# Minibinder variants against a ketosteroid isomerase-related protein

The target is a ketosteroid isomerase-related protein from Nocardiaceae.

Target sequence: MSEMLDLADKMFGALVLGNVAVLDKIYHSDVKIWHNWDNAEQSREDNLRILSGIPTRYDEFHYDNPRCTVLEDGFLRQHVIRATIGDKTVNVPTVFRVFVDSGKVRRIEEYLDAGQLRKVFA

Starting binder: SAARELKNAIKTLIVKNQLKAYDKLAAEKKAREDAGGGEGEKKVEKVLADIDLLGDNVTTAMLSLSAVFKNPGNTTALTKLISAIAQIIKLANQ

This is the structural model for those sequences.
């Protein structure tokens, strides 16, 4: 149980920093990443490339008020994305359902309102 | 502002070198698949070790960068930032 929470903290700490070296160690070779807004499976390589760009895409990018619930096959992580570009800031409630196998992330499902996040770019 | 532009340039430098190191890993893994023998595995292992150190330095650099721009007088954070950037560049280019 505590190892699952440690994995979650490591994952989201790396995500917010675009630290793909850490994520590469956490991810299974066949990891799939799904987002509700496009209902498509993102490959391991595409996900890592996109996440590496977070530090340059936003002036600030943070996960506020995290709550993590351990499940038998992974965890459920709730937080609020706080993203800033220039003088615009948005706060987007988000849910991650993360599947873990043998201590590595096998699948990520992310749910958020893409319309709320998109407003930071308007 | 000049400060925001500098911060973004440093972020870009960090991200670019991280991606370079990751591209190197992908290339070595493919070379191992195409060739046999233990030499390919040793090359992948060395690049993996370099990426371990790179990951630590990316974490340090990004956190220290934020701290420096929140408080420019934070000389500890500035020292950590400079050291971490130097290591990132070294690891990505060796």
């Amino acid at each position: 149980m505590s190892e699952m929470l440690d994995l979650a903290d490591k994952m989201f700490g790396a995500l917010v920093l675009g630290n793909v070296a850490v994520l590469d160690k956490i991810y299974h070779s066949d990891v799939k990443i799904w987002h509700n807004w496009d209902n498509a499976e993102q490959s391991r390589e595409d996900n890592l490339r996109i996440l590496s760009g977070i530090p340059t895409r936003y002036d600030e990018f943070h996960y506020d008020n995290p709550r993590c619930t351990v499940l038998e096959d992974g965890f459920l992580r709730q937080h609020v994305i706080r993203a800033t570009i220039g003088d615009k800031t948005v706060n987007v409630p988000t849910v991650f359902r993360v599947f873990v196998d043998s201590g590595k992330v096998r699948r990520i499902e992310e749910y958020l309102d893409a319309g709320q996040l998109r407003k930071v770019f308007a | 502002s000049a400060a925001r532009e500098l911060k973004n340039a440093i972020k870009t430098l960090i991200v670019k070198n991280q991606l370079k190191a990751y591209d190197k890993l992908a290339a070595e893994k493919k070379a191992r698949e195409d060739a046999g023998g233990g030499e390919g595995e040793k090359k992948v292992e060395k690049v993996l070790a370099d990426i371990d150190l790179l990951g630590d330095n990316v974490t340090t650099a990004m956190l220290s960068l934020s701290a420096v721009f929140k408080n420019p007088g934070n000389t500890t954070a500035l020292t950590k930032l400079i050291s971490a950037i130097a290591q990132i560049i070294k690891l990505a280019n060796q």

All structures and effects on binding described here are computed predictions, not laboratory measurements.

## N8->R and T12->V

Binder N8 and T12, on helix 1, only graze target D59 and T56, respectively. Swapping both is predicted to improve binding, and this variant becomes the parent. R8 hydrogen-bonds to the backbone of target T56, while V12 rests against the same residue. Arginine's reach, valine's nonpolar surface or both may be responsible.

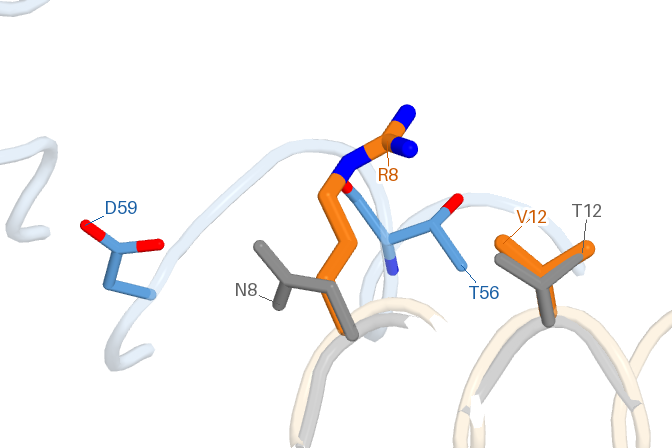
N8->R and T12->V beside target T56 and D59, with old side chains gray, new ones orange and target residues blue. The close-ups each come from a single predicted structure, whose polar contacts are dashed; the text goes by what most predictions agree on, which may be fewer bonds.

## L19->F and M62->Q

Binder L19, on helix 1, touches target S52, while M62, on helix 2, lies against target L17 and P55. The calculation strongly disfavors the pair, so the parent stays. No reliable complex emerges. Glutamine may be too polar for that hydrophobic patch, or phenylalanine too bulky.

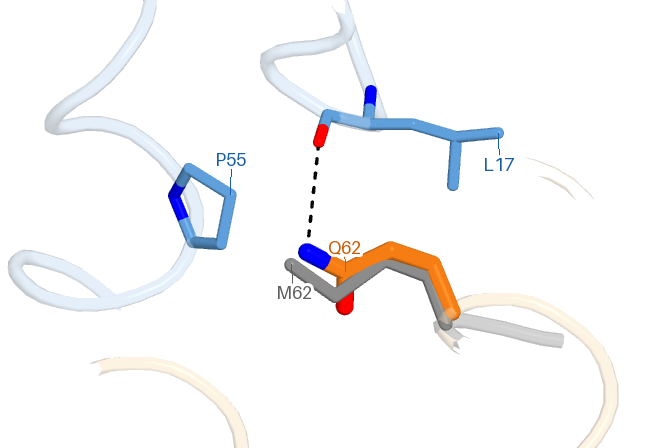
M62->Q beside target L17 and P55.

## K11->T and V15->T

On helix 1, binder K11 hydrogen-bonds to the target backbone at P55, Y58 and D59 and leans on P55, while V15 meets target S52. These swaps are predicted to impair binding severely and are dropped. T15 still meets S52, and T11 touches target P55 and T56, but the backbone hydrogen bonds disappear. Threonine is probably too short to replace lysine here.

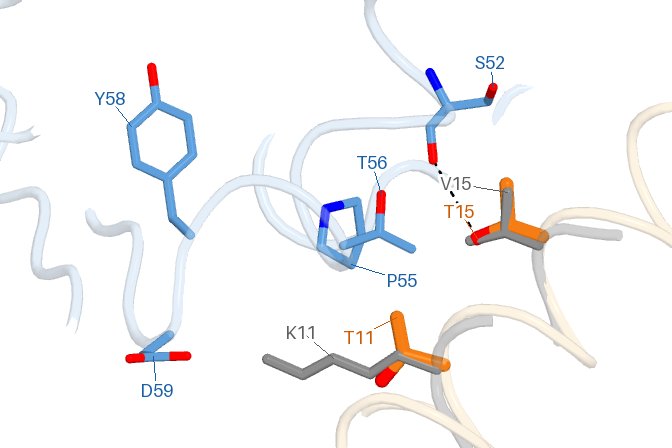
K11->T and V15->T with target S52, P55, T56, Y58 and D59.

## Y22->L and G55->L

Binder Y22, on helix 1, contacts target D24, and the backbone of G55, on helix 2, hydrogen-bonds to target N19. The variant is favored by the calculation and becomes the parent. L22 settles against target V20 and A21, while L55 keeps the backbone bond and touches target A21 and V22. Binder I51 and D52 lose their packing against target A21 and K25, respectively. New hydrophobic contact may outweigh those losses, though this comparison cannot separate the two leucines.

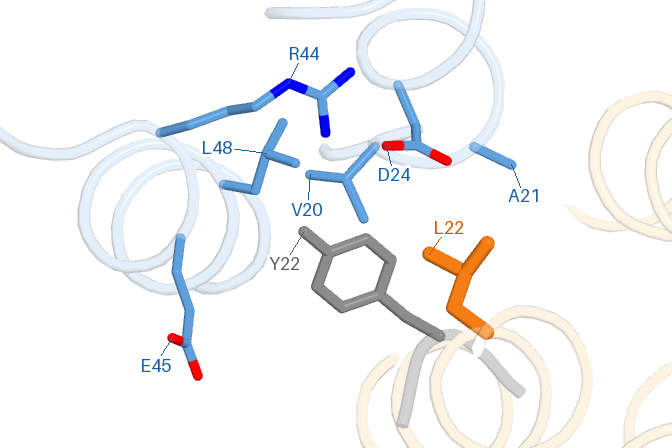
Y22->L among target V20, A21, D24, R44, E45 and L48.

## R4->N and D52->A

Binder R4, early in helix 1, forms a salt bridge with target D59, as D52 on helix 2 does with target K25. Predicted binding is greatly impaired, and neither swap is kept. The binder cannot be placed with confidence, plausibly because two short, neutral side chains cannot sustain those charge pairs.

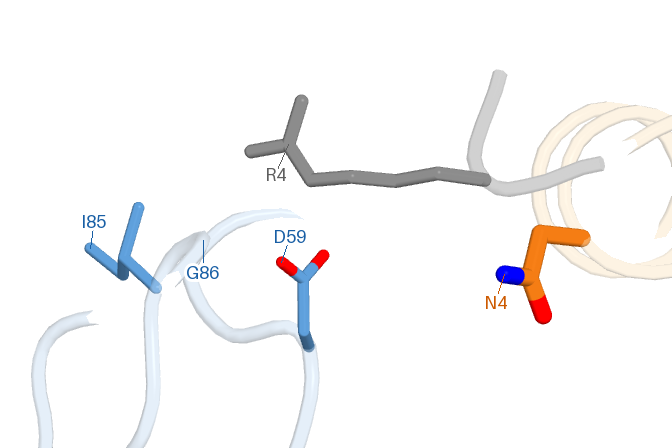
R4->N near target D59, I85 and G86.

## R4->K and V15->Y

Binder R4 lies against and pairs with target D59, and V15 touches target S52. This combination is heavily disfavored by the calculation, leaving the parent in place. No dependable binding mode results. Lysine preserves the charge but not arginine's geometry, and tyrosine may overfill valine's space.

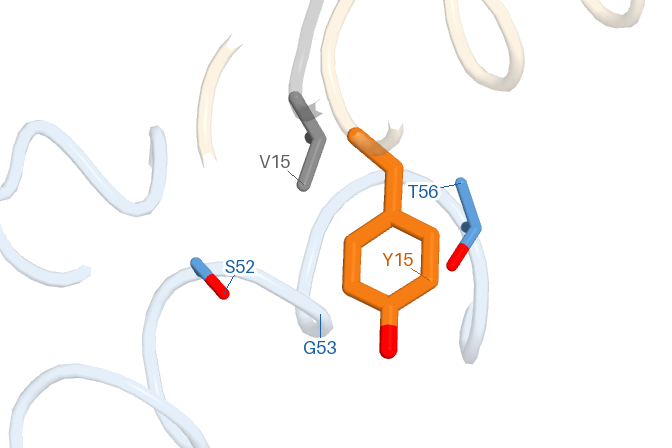
V15->Y near target S52, G53 and T56.

## Q18->L and V58->Q

Binder Q18, on helix 1, hydrogen-bonds to the target backbone at G18, V20 and A21. V58, on helix 2, rests on target N19. The swaps are predicted to impair binding sharply and are discarded. The binder's position becomes uncertain. Leucine cannot reproduce the amide's hydrogen bonds, a likely cost, although Q58 may also contribute.

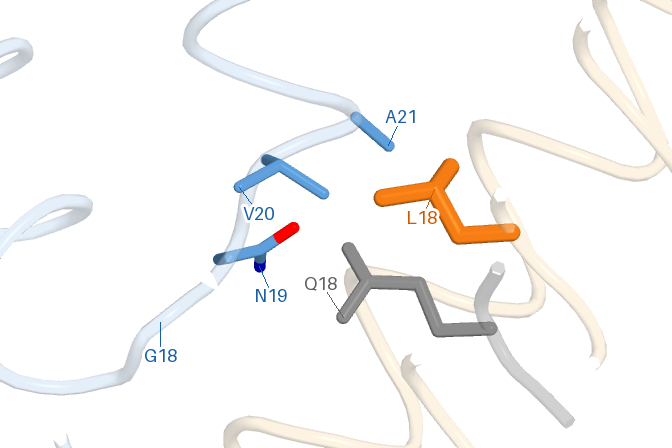
Q18->L, overlaid on the parent's pose, with target G18, N19, V20 and A21.

## R4->K and T59->K

Binder R4 pairs with target D59, while T59, on helix 2, touches target L17 and hydrogen-bonds to target N19. The calculation strongly disfavors this variant, and the parent stands. There is no trustworthy complex to inspect. A long lysine may fit poorly in threonine's place, but K4 could also be responsible.

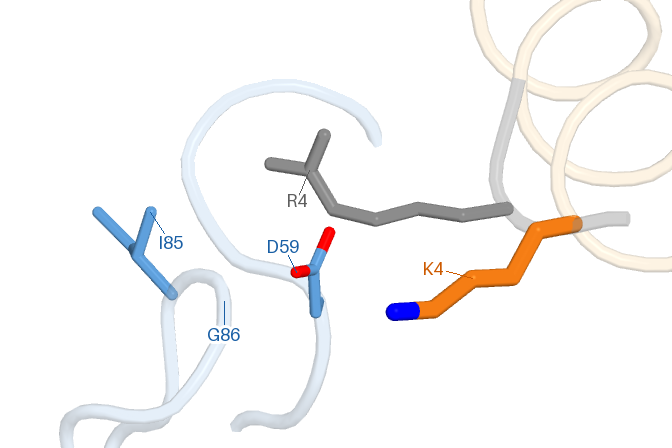
R4->K near target D59, I85 and G86.

## K11->V and L22->M

Binder K11 bonds to the target backbone at P55, Y58 and D59, and L22 covers target V20 and A21. A large impairment of binding is predicted, so both swaps are dropped. M22 keeps leucine's contacts and adds target D24, whereas V11 touches target P55 and T56 without hydrogen bonding. Binder K7 loses its salt bridge to target E60, and binder V12 and L19 lose their packing on target T56 and S52. Removing lysine's anchor may loosen much of helix 1.

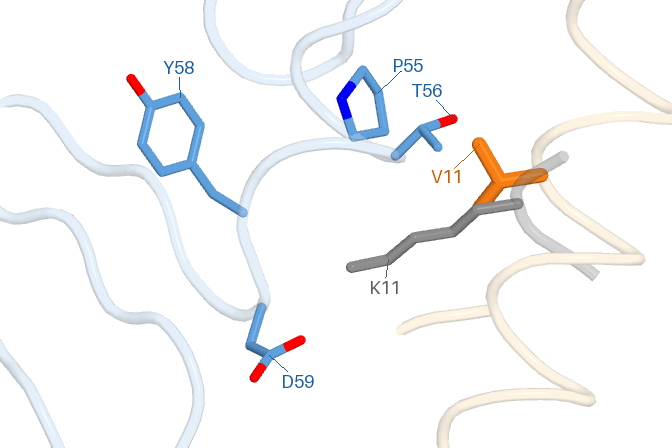
K11->V with target P55, T56, Y58 and D59.

## L55->G

Binder L55 touches target A21 and V22, and its backbone bonds to target N19. Returning it to glycine is strongly favored by the calculation, giving a new parent that retains R8, V12 and L22. The backbone bond survives, and binder I51 and D52 again pack against target A21 and K25. Glycine probably lets helix 2 sit closer. This also points to Y22->L as the helpful half of the earlier pair.

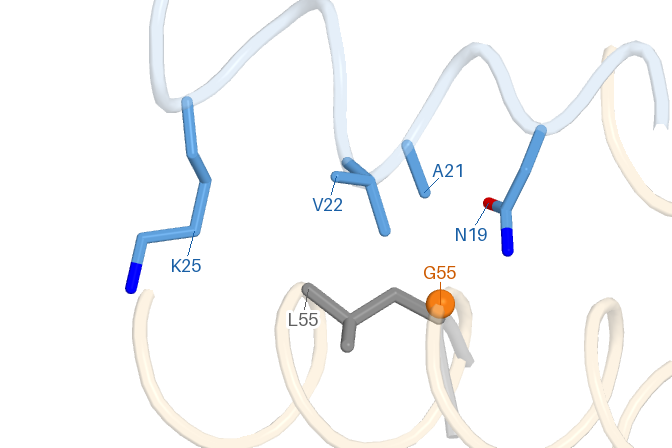
L55->G beside target N19, A21, V22 and K25.

## L19->D and V58->M

Binder L19 contacts target S52, and binder V58 contacts target N19. Together the swaps are predicted to impair binding greatly, and neither carries forward. The model finds no convincing arrangement. Partly burying an aspartate could be costly, and methionine may be too long for valine's site.

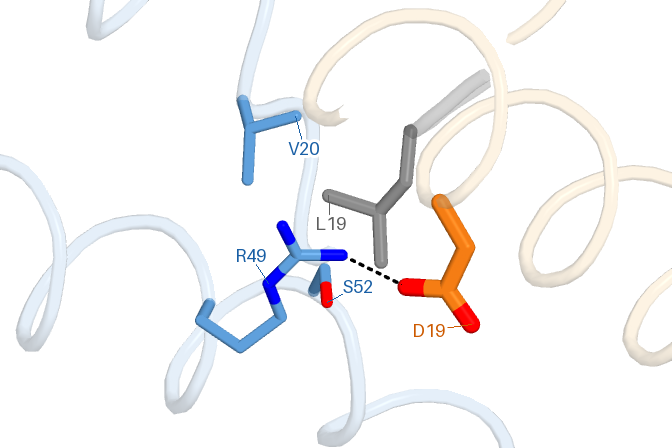
L19->D near target V20, R49 and S52.

## E45->K and D50->K

Binder E45 and D50, on helix 2, make no consistent contact with the target. Predicted binding is essentially unchanged, and the parent is retained. Neither lysine engages the target, which probably explains why reversing both charges is tolerated.

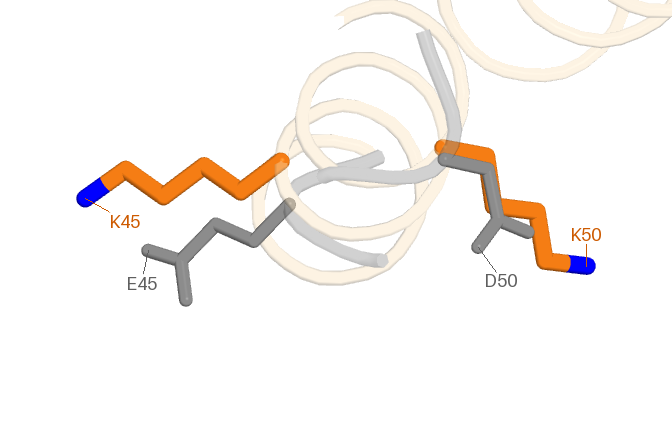
E45->K and D50->K, with no target residue close enough to draw.

## L48->D

Binder L48, on helix 2, only brushes target K25. The calculation is about indifferent to the swap, which is not adopted. D48 also just brushes K25 and forms no salt bridge, suggesting that a nearby opposite charge is not enough.

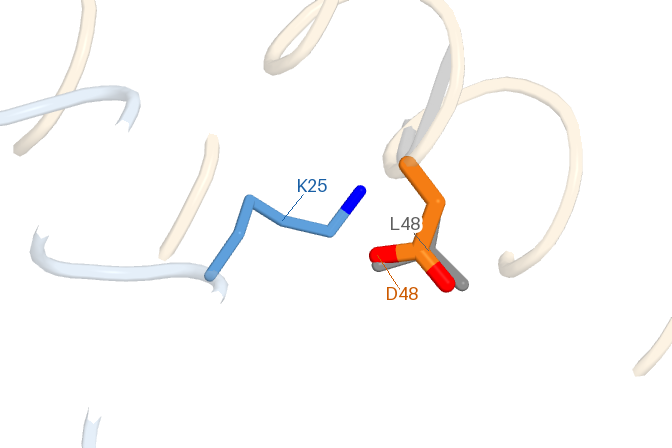
L48->D beside target K25.

## V58->Y

Binder V58 sits against target N19. This swap alone is predicted to impair binding severely, so valine stays. No well-defined complex remains, and the likeliest explanation is that the aromatic ring needs more room than the site offers.

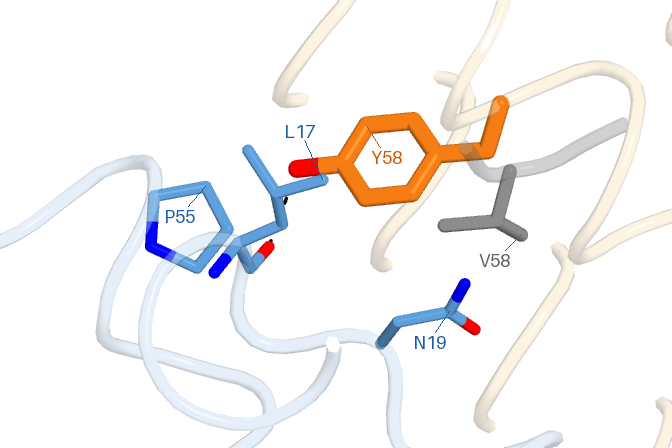
V58->Y with target L17, N19 and P55.

## K11->Y

Binder K11 reaches the target backbone at P55, Y58 and D59. Tyrosine is strongly disfavored by the calculation and is not kept. Y11 still touches P55, but the hydrogen bonds vanish, along with the salt bridge from binder K7 to target E60. As with threonine and valine, packing apparently cannot substitute for lysine's flexible, charged hydrogen-bond donor.

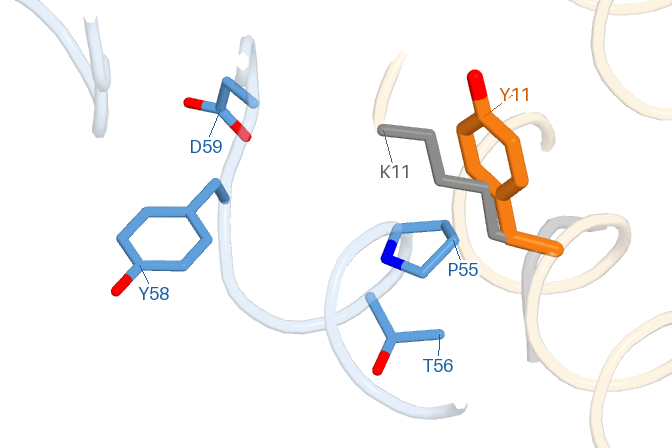
K11->Y with target P55, T56, Y58 and D59.

## K70->A

Binder K70, late in helix 2, has no lasting target contact. The swap leaves predicted binding about the same, and the parent stays. Alanine makes no steady contact either, consistent with a position outside the interface.

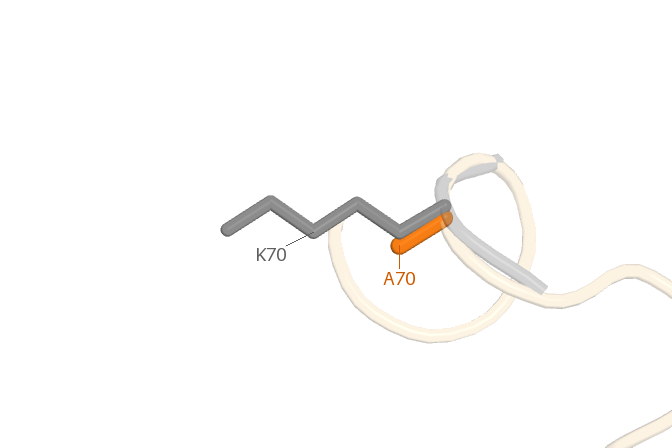
K70->A, with no target residue near enough to show.

## L19->Y and D52->A

Binder L19 touches target S52, while binder D52 lies against target K25 and forms a salt bridge with it. The variant is disfavored by the calculation and set aside. Y19 contacts target R49 instead, and A52 scarcely reaches K25. The lost charge pair is a plausible cause, though the shifted packing may also matter.

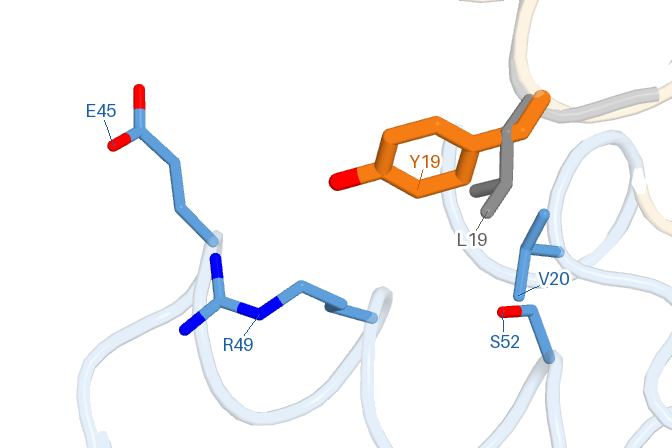
L19->Y among target V20, E45, R49 and S52.

## L13->A and N74->D

Neither binder L13, on helix 1, nor N74, in a loop, steadily contacts the target. No appreciable change in binding is predicted, and the parent is kept. Both replacements also stay off the interface, which likely accounts for the result.

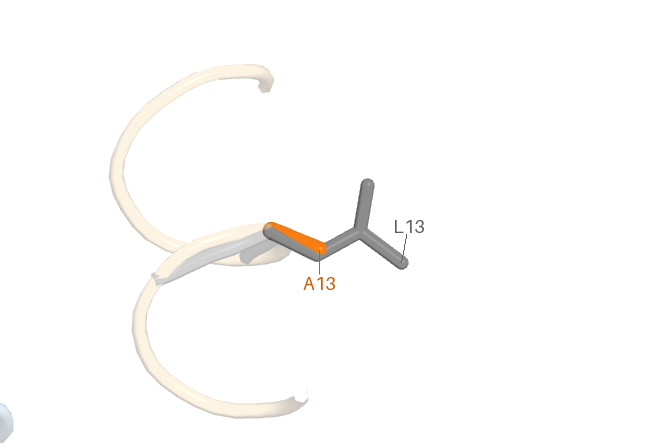
L13->A, with no target residue within drawing range.

## The design with N8->R, T12->V and Y22->L

The best design carries these three swaps and is strongly favored by the calculation over the start, with a confidently predicted interface.

Final binder: SAARELKRAIKVLIVKNQLKALDKLAAEKKAREDAGGGEGEKKVEKVLADIDLLGDNVTTAMLSLSAVFKNPGNTTALTKLISAIAQIIKLANQ

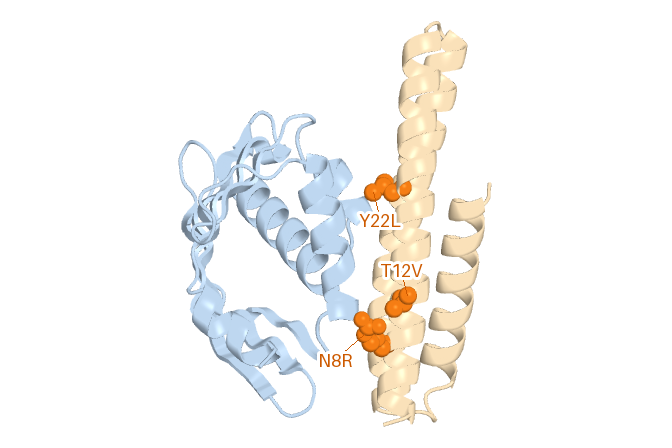
The final complex, with the target pale blue, the binder pale orange and side chains that differ from the start as orange spheres.

On binder helix 1, the predictions favor long polar side chains that reach the target backbone. K11, bonding to target P55, Y58 and D59, has the clearest support. Q18 does similar work at target G18, V20 and A21, as does R8 at target T56, although neither is tested alone. Aliphatic residues supply the packing: V12 on target T56, V15 and L19 on target S52, and L22, preferred to tyrosine, on target V20 and A21.

On helix 2, they favor a close fit around target N19, with glycine at binder position 55, a compact valine at 58 and a hydrogen-bonding threonine at 59. Nonpolar M62 and L63 cover target L17. The favored design also keeps salt bridges from binder R4, K7 and D52 to target D59, E60 and K25, respectively.

The predictions argue most directly against replacing binder K11 or adding bulk at 55 or 58. Swaps at binder 4, 15, 18, 19, 52, 59 and 62 appear only in disfavored pairs, so their individual costs remain unresolved. Those tried at 13, 45, 48, 50, 70 and 74 make little predicted difference.